# A nanobody on the helix and strands of an acylphosphatase

The surface this nanobody covers combines a helix with neighboring beta strands, and its charged side chains surround a small hydrophobic patch. It belongs to an acylphosphatase from an unclassified Pseudoclavibacter. All structures and binding outcomes here are computed, so experiments could tell a different story.

Target sequence: MGRARQVGRARQVGKGCASHPTPTGVFPDFRLGKHNVAMRRVNVIVAGTVQGVGYRFTTAQEAQRLGVSGWVRNLHDGRVEAELEGEEHQVDALLAWMSKGPPYAEVTASRVSERTPKGTEGFRVVR

Starting nanobody: DVQLQASGGGSVQAGGSLRLSCVASQNIDSFMYMGWYRQVPGSQRERVALIVSDGTTYAGSVEGRFTISRDNAKNSIYLQMNNLKPEDSAVYYCRALGERVYWGQGTQVTVSS

Computed backbone of the complex, before any changes:
């Protein structure tokens, strides 16, 4: 699988989706501020030089910056696994970043799988 | 610079079939995923189908009727659209996620009653 340095421009105009009630959230008009009717969740596994280089920690920092929920962990075989949940543009941005990782990482392969959103809050580094 | 060229649109009667193609200017195995989106004038683009490492996903409105596939040797993905309905009429766009999001130019699909 390929790699990416950054997500291109995602134009999901959905500023704002407070933990607020939004009676009009059923309408698929992205002009409704901060709400988003649909969440996306993916599982991603990356291979290469991805352990021992700060990959999990920096992925978590980037997830927090982008507003993506989920988790990241090392696998016993040297790969890194994550689950990412958020709006499509947020998840795409994090995936694009993960294709490169921090300066000392080298991602040589990746595997992305769709998952059903779970309503996860926050982003954690797990064991 | 990545170029995605979508083709294969056209006009058909309801119940008919079309096959869209999207050719990338680089090896598509370097993308994290690819997919098809569509847009009706005045609306946002909506996801129709994705092809990821270990499977495919579809919008509920097209499941069972549309099939996304990939041919790495031709740097292409395809969308086979069967049992087309008037509500499938839209401009269809190829999308790839690599170092950023890449979009192809659209190809018009028109389904008449």
């Amino acid at each position: 699988m390929g790699r990416a340095r950054q997500v291109g421009r995602a134009r999901q105009v959905g500023k704002g989706c407070a933990s607020h009630p939004t009676p009009t959230g059923v309408f698929p008009d992205f002009r409704l501020g901060k709400h988003n009717v649909a969440m996306r969740r993916v599982n991603v596994i990356v291979a290469g030089t991805v352990q021992g280089v700060g990959y999990r920690f920096t992925t978590a920092q980037e997830a927090q910056r982008l507003g993506v929920s989920g988790w990241v962990r090392n696998l016993h075989d040297g790969r890194v696994e994550a689950e990412l949940e958020g709006e499509e543009h947020q998840v795409d941005a994090l995936l694009a970043w993960m294709s490169k990782g921090p300066p000392y990482a080298e991602v040589t392969a990746s595997r992305v799988s769709e998952r059903t959103p779970k309503g996860t809050e926050g982003f954690r580094v797990v064991r | 610079d990545v170029q995605l060229q979508a083709s294969g649109g056209g006009s058909v009667q309801a119940g008919g079939s079309l096959r869209l193609s999207c050719v990338a200017s680089q090896n598509i195995d370097s993308f994290m995923y690819m997919g098809w989106y569509r847009q009706v004038p005045g609306s946002q683009r909506e996801r129709v189908a994705l092809i990821v490492s270990d499977g495919t996903t579809y919008a509920g409105s097209v499941e069972g009727r549309f099939t996304i596939s990939r041919d790495n040797a031709k740097n292409s993905i395809y969308l086979q659209m069967n049992n087309l309905k008037p509500e499938d009429s839209a401009v269809y766009y190829c999308r790839a996620l690599g170092e950023r999001v890449y979009w192809g130019q659209g190809t018009q699909v028109t389904v008449s009653s």

Numbering runs sequentially along each chain, without an antibody scheme. Each mutant is compared with the parent, the best design so far.

## CDR2 and the target's strand

The first mutant has tyrosine in place of the binder's Asp54, which forms a salt bridge with target Arg111 and a hydrogen bond with target Ser113. Relative to the parent, the predicted interaction is weaker. No reliable binding pose emerges, perhaps because the ring is too bulky for this polar spot.

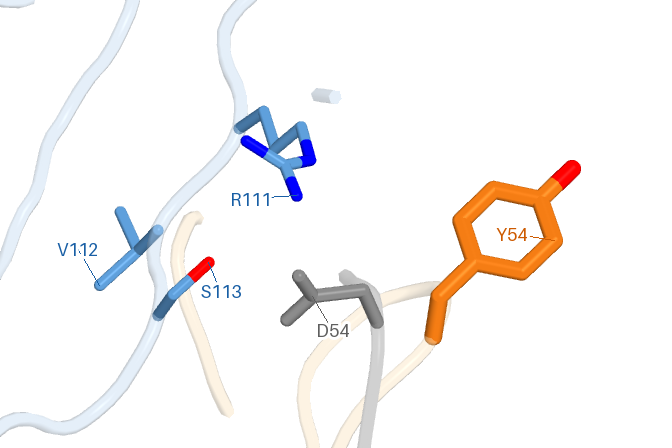
Tyrosine in place of Asp54, overlaid on the parent's pose near target Arg111, Val112 and Ser113, with the old side chain gray, the new one orange and target residues blue. Each close-up shows one of several predicted models, with close polar atoms joined by dashes; the description keeps to bonds found in a majority of the models.

Next come phenylalanine in place of binder Ser53, asparagine in place of Asp54 and aspartate in place of Glu99. Ser53 rests against target Arg111 and hydrogen-bonds to the backbone of Val112, Asp54 holds its salt bridge, and Glu99 grazes target Ala96 and Lys100. With these installed, the nanobody is expected to be a roughly equivalent binder, and the parent stays. In a shifted pose, Phe53 lies against Arg111 without the hydrogen bonds, Asn54 only brushes Arg111, and Asp99 meets Lys100. New packing may offset the lost polar contacts.

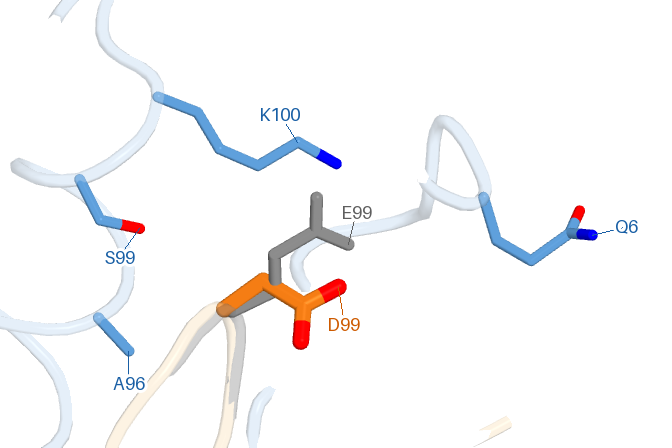
Aspartate in place of Glu99, with the parent overlaid on the new pose, near target Gln6, Ala96, Ser99 and Lys100.

## CDR3, CDR1 and the helix

Aspartate in place of binder Gly98 is paired with lysine in place of Glu99. Both old residues skim the target helix, Gly98 at Ala96 and Ser99, Glu99 at Ala96 and Lys100. The result is a predicted loss of affinity, with no dependable pose. The new lysine could repel target Lys100, though either substitution may be responsible.

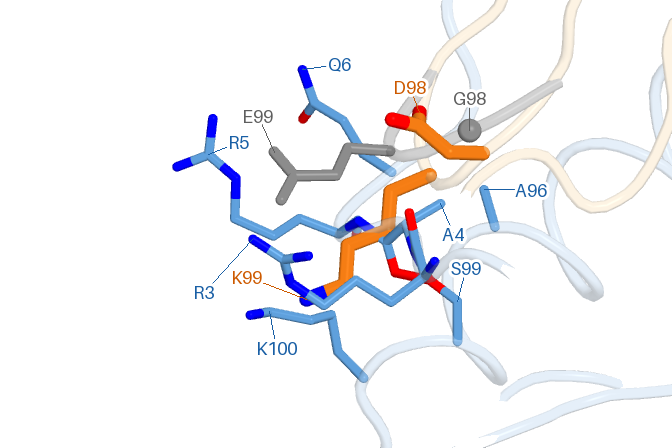
Aspartate and lysine in place of Gly98 and Glu99, overlaid on the parent's pose near target Ala96, Ser99 and Lys100.

In CDR1, leucine goes in place of Ser30 and serine in place of Phe31, neither of which touches the target consistently. This mutant is a weaker predicted hit than the parent, and its placement is uncertain. The contacts do not explain why.

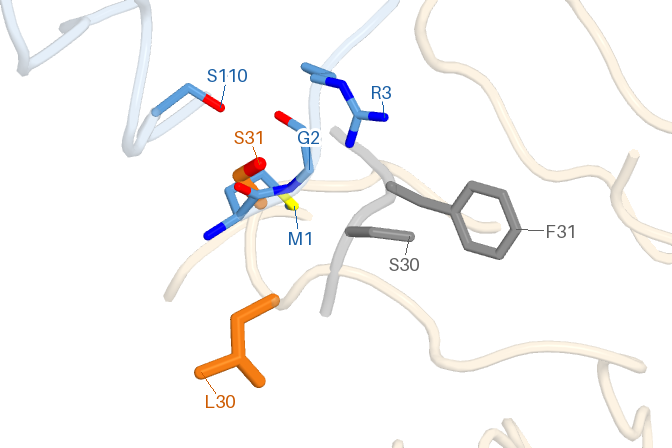
Leucine and serine in place of Ser30 and Phe31, overlaid on the parent's pose near target Met1, Gly2, Arg3 and Ser110.

Histidine goes in place of binder Leu97, which sits against target Asp92 and Leu95. The modelled interaction is weaker than the parent's, with no convincing pose. A flat, polar ring probably fits this part of the helix less well than an aliphatic side chain.

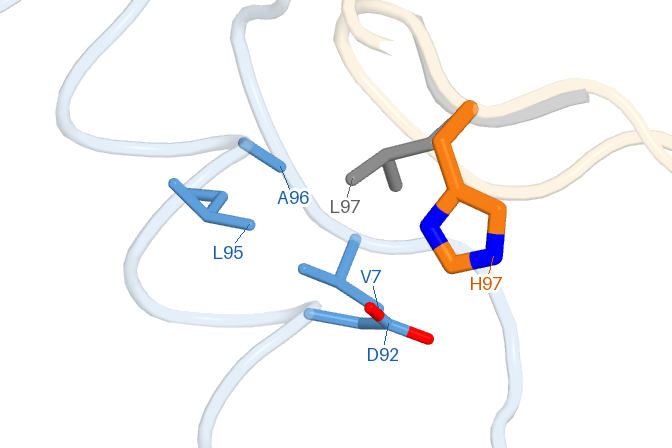
Histidine in place of Leu97, overlaid on the parent's pose near target Asp92, Leu95 and Ala96.

Another mutant combines serine in place of binder Val52, lysine in place of Glu99 and glycine in place of Arg100. Val52 leans on target Val112, Glu99 grazes the helix, and Arg100 has no stable partner. With all three installed, the nanobody is predicted to be an inferior binder. It finds no clear pose, and both the loss of a hydrophobic contact at 52 and the charge reversal at 99 are plausible causes.

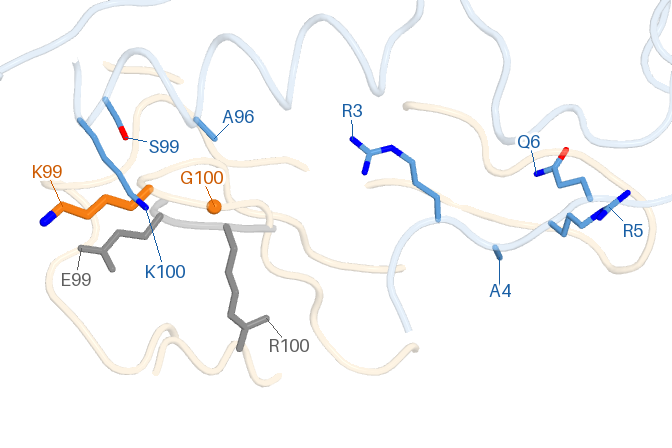
Lysine and glycine in place of Glu99 and Arg100, near target Ala96, Ser99 and Lys100.

Aspartate in place of Gly98, the binder residue skimming target Ala96 and Ser99, now appears alone. Predicted affinity falls, and the pose is unresolved. This substitution is therefore costly even without the lysine, possibly because a short, charged side chain sheds water against the helix and gains little in return.

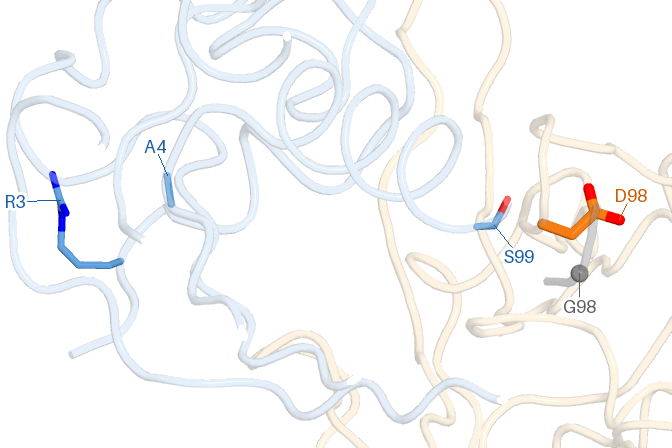
Aspartate in place of Gly98, near target Arg3, Ala4 and Ser99.

Isoleucine goes in place of binder Val101, which makes only glancing contact with target Asp92. The mutant is a weaker computed hit, without a trustworthy pose. So faint a contact offers no clear explanation for the cost of one extra carbon.

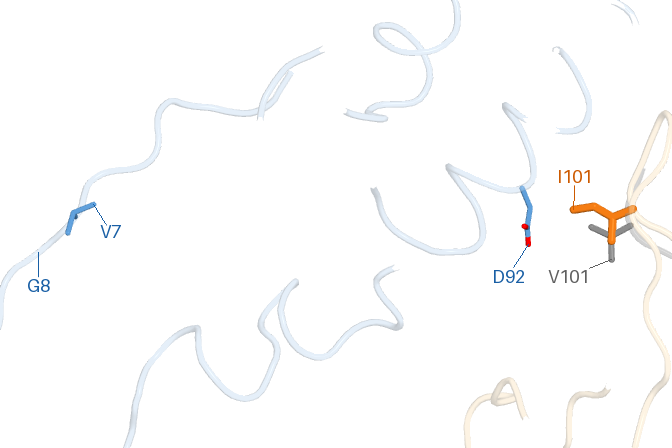
Isoleucine in place of Val101, near target Val7, Gly8 and Asp92.

## The strand's backbone and the flanking loops

Glutamate in place of binder Ser53 comes with tryptophan in place of Gly98. The serine bonds to the backbone of target Val112, while the glycine lies lightly on the helix. Relative to the parent, the pair weakens the predicted interaction and leaves no reliable pose. Either larger side chain could crowd its site.

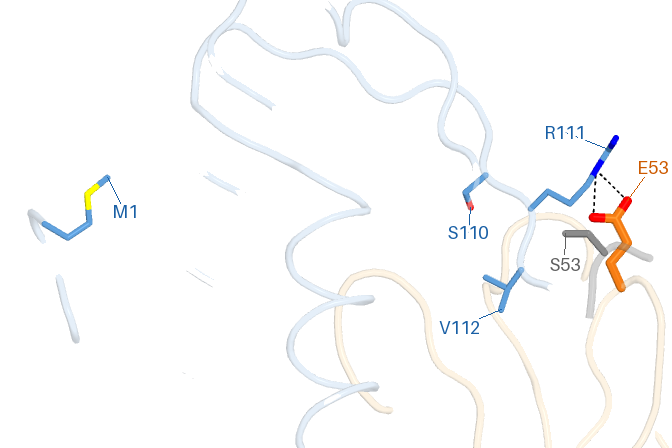
Glutamate in place of Ser53, near target Ser110, Arg111 and Val112.

Phenylalanine in place of binder Asp29, which has no lasting target contact, joins glycine in place of Ser53, the partner of target Arg111 and Val112. The expected result is an inferior binder, and its position is uncertain. Glycine lacks serine's hydroxyl and may loosen the loop, but its effect is not isolated.

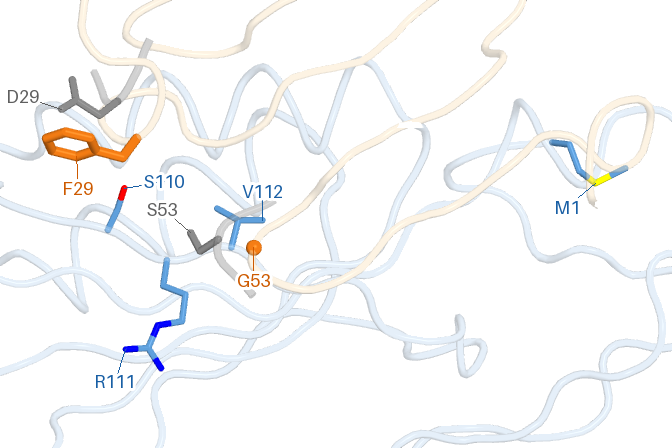
Phenylalanine and glycine in place of Asp29 and Ser53, with target Met1, Ser110, Arg111 and Val112.

Leucine in place of binder Tyr33 accompanies aspartate in place of Ser53. Tyr33 presses against target Asp92 and hydrogen-bonds to it, while Ser53 holds the strand. Affinity shows a predicted loss, with no settled pose. Leucine cannot make the tyrosine's hydrogen bond, so the mutant may be disturbed on both helix and strand.

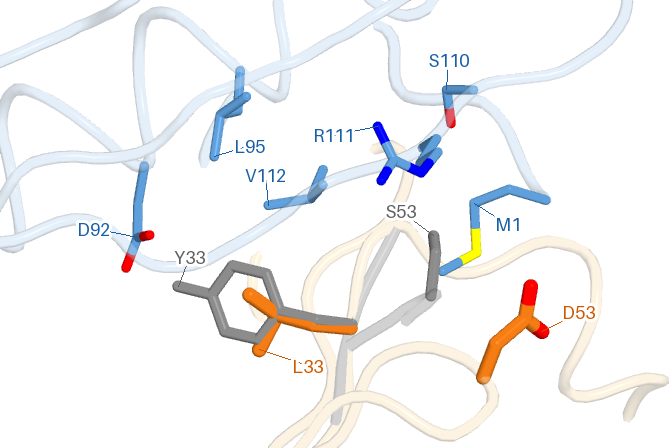
Leucine and aspartate in place of Tyr33 and Ser53, overlaid on the parent's pose near target Asp92, Leu95, Arg111 and Val112.

Aspartate in place of Ser53 on its own tests the binder's contact with target Arg111 and Val112. This is a weaker predicted hit than the parent, again lacking a credible pose, so the previous loss need not come from Leu33. Despite the nearby arginine, a carboxylate may suit the target's backbone poorly, since it cannot donate a hydrogen bond as a hydroxyl can.

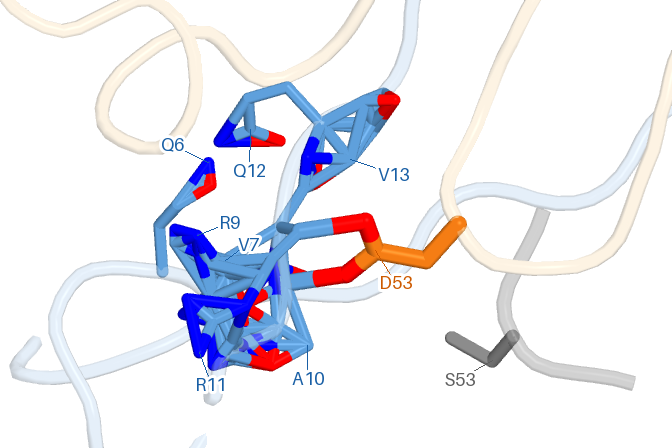
Aspartate in place of Ser53, with target Gln6, Val7 and Arg9 through Val13.

In CDR3, leucine goes in place of Arg100, which has no steady partner, and glutamine in place of Val101, which brushes target Asp92. The computed interaction is weaker, and no firm pose appears. Contacts say little here, although both variants at 101 fare poorly, hinting that valine helps shape the loop.

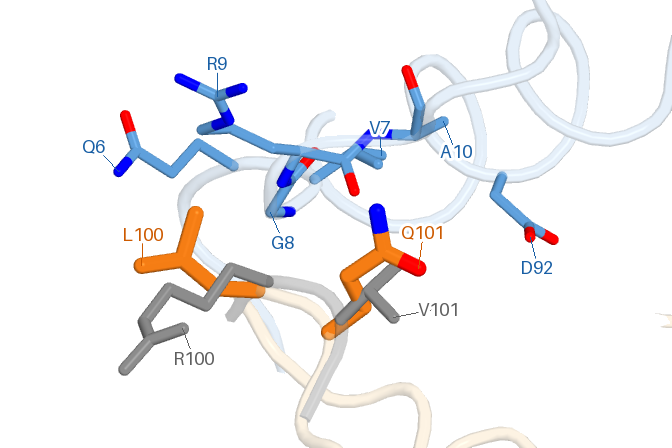
Leucine and glutamine in place of Arg100 and Val101, overlaid on the parent's pose near target Gln6 through Ala10 and Asp92.

Tyrosine in place of binder Ser53, at the target's strand, is combined with aspartate in place of Gly98, at its helix. With these installed, the nanobody is modelled as an inferior binder with no dependable pose. Asp98 is unfavorable alone and the mutant carrying Phe53 holds level, so the tyrosine cannot be singled out.

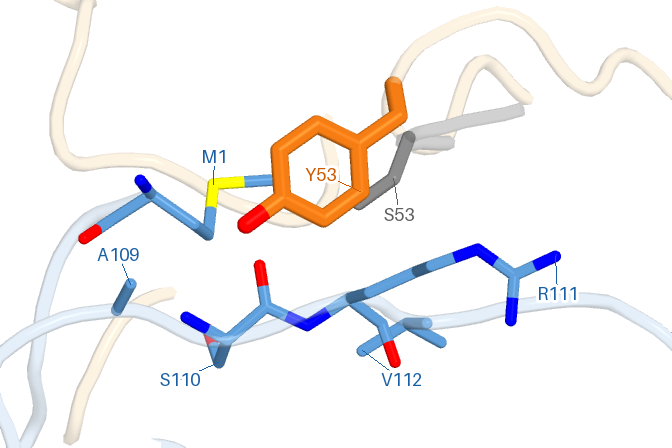
Tyrosine in place of Ser53, overlaid on the parent's pose near target Ser110, Arg111 and Val112.

## The hydrophobic patch and the helix beside it

Arginine in place of binder Ser30, leucine in place of Val52 and glycine in place of Arg100 arrive together. Of the old residues, only Val52 has a steady contact, with target Val112. The outcome is a large predicted gain in affinity, and this mutant becomes the parent.

The pose shifts. Leu52 rests on Val112, Gly100 grazes target Ala96, Arg30 has no consistent partner, and the binder's Arg47 loses its salt bridge to target Glu114. Leucine's longer hydrophobic reach is a plausible reason for the gain, but the three substitutions cannot be separated.

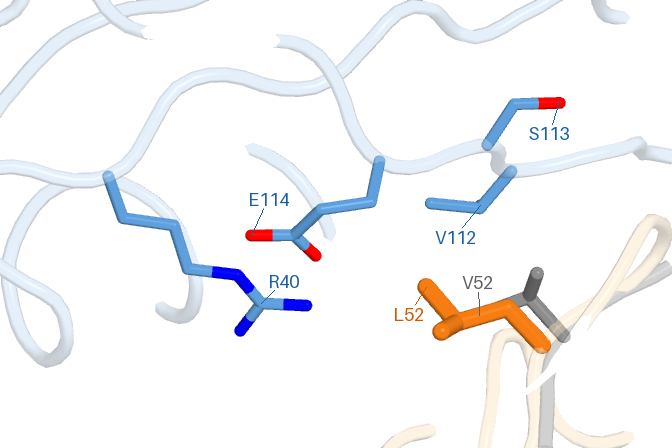
Leucine in place of Val52, near target Arg40, Val112, Ser113 and Glu114.

On this parent, valine goes in place of Leu97, which contacts target Asp92 and Leu95. The mutant is a far stronger predicted hit and is carried forward. Val97 keeps only the Asp92 contact, while the pose moves and the binder's Met32 reaches target Ser99. Taken with the histidine result, this suggests that a compact aliphatic side chain lets the nanobody settle more snugly on the helix.

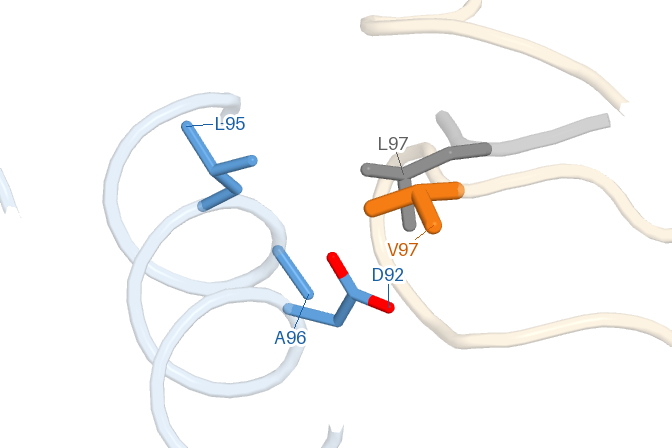
Valine in place of Leu97, near target Asp92, Leu95 and Ala96.

Tyrosine in place of binder Gly98 is paired with arginine in place of Gly100, restoring the original residue there. In this parent, Gly98's backbone hydrogen-bonds to target Ser99, and Gly100 skims Ala96. The predicted interaction is stronger, and both substitutions are kept.

In the adjusted pose, Tyr98 lies against target Ser99 and hydrogen-bonds to Lys100, while Arg100 merely grazes Ala96. The contacts point toward tyrosine, though no mutant isolates it. Its ring and hydroxyl may suit the helix in a way that aspartate and tryptophan, tried on the starting design, do not.

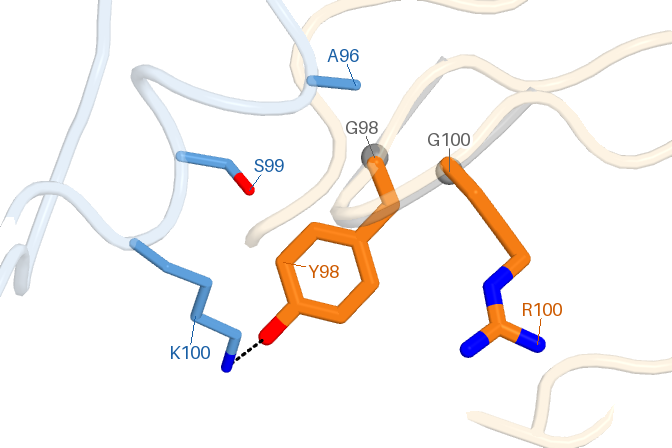
Tyrosine and arginine in place of Gly98 and Gly100, near target Ala96, Ser99 and Lys100.

## The whole interface

That mutant is the best overall. It differs from the start by Arg30, Leu52, Val97 and Tyr98, and is predicted to bind far better, with a confidently modelled interface.

Final nanobody: DVQLQASGGGSVQAGGSLRLSCVASQNIDRFMYMGWYRQVPGSQRERVALILSDGTTYAGSVEGRFTISRDNAKNSIYLQMNNLKPEDSAVYYCRAVYERVYWGQGTQVTVSS

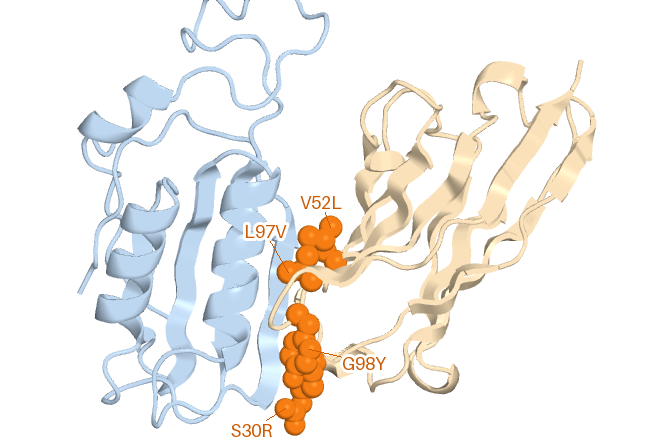
The final complex, with the target pale blue, the binder pale orange and side chains that differ from the start as orange spheres.

The predictions favor hydrophobic cover for target Leu95 and Val112, supplied by the binder's Met32, Tyr33 and Leu52. On the strand, they favor small polar residues, with binder Ser53 bonding to the backbone of Val112 and Asp54 to Ser113. The helix's acids take hydrogen-bond donors and positive charge: target Asp92 pairs with binder Tyr33 and Arg95, and target Glu88 with Tyr37 and Arg47. Along the same helix, the favored CDR3 has a compact valine at 97, a tyrosine at 98 reaching target Ser99 and Lys100, and an acidic residue at 99.

As tested on the starting design, the predictions argue against aspartate at binder position 53 or 98, tyrosine at 54, histidine at 97 and isoleucine at 101. Serine at 52 and lysine at 99 are also suspect, though they appear only alongside other substitutions.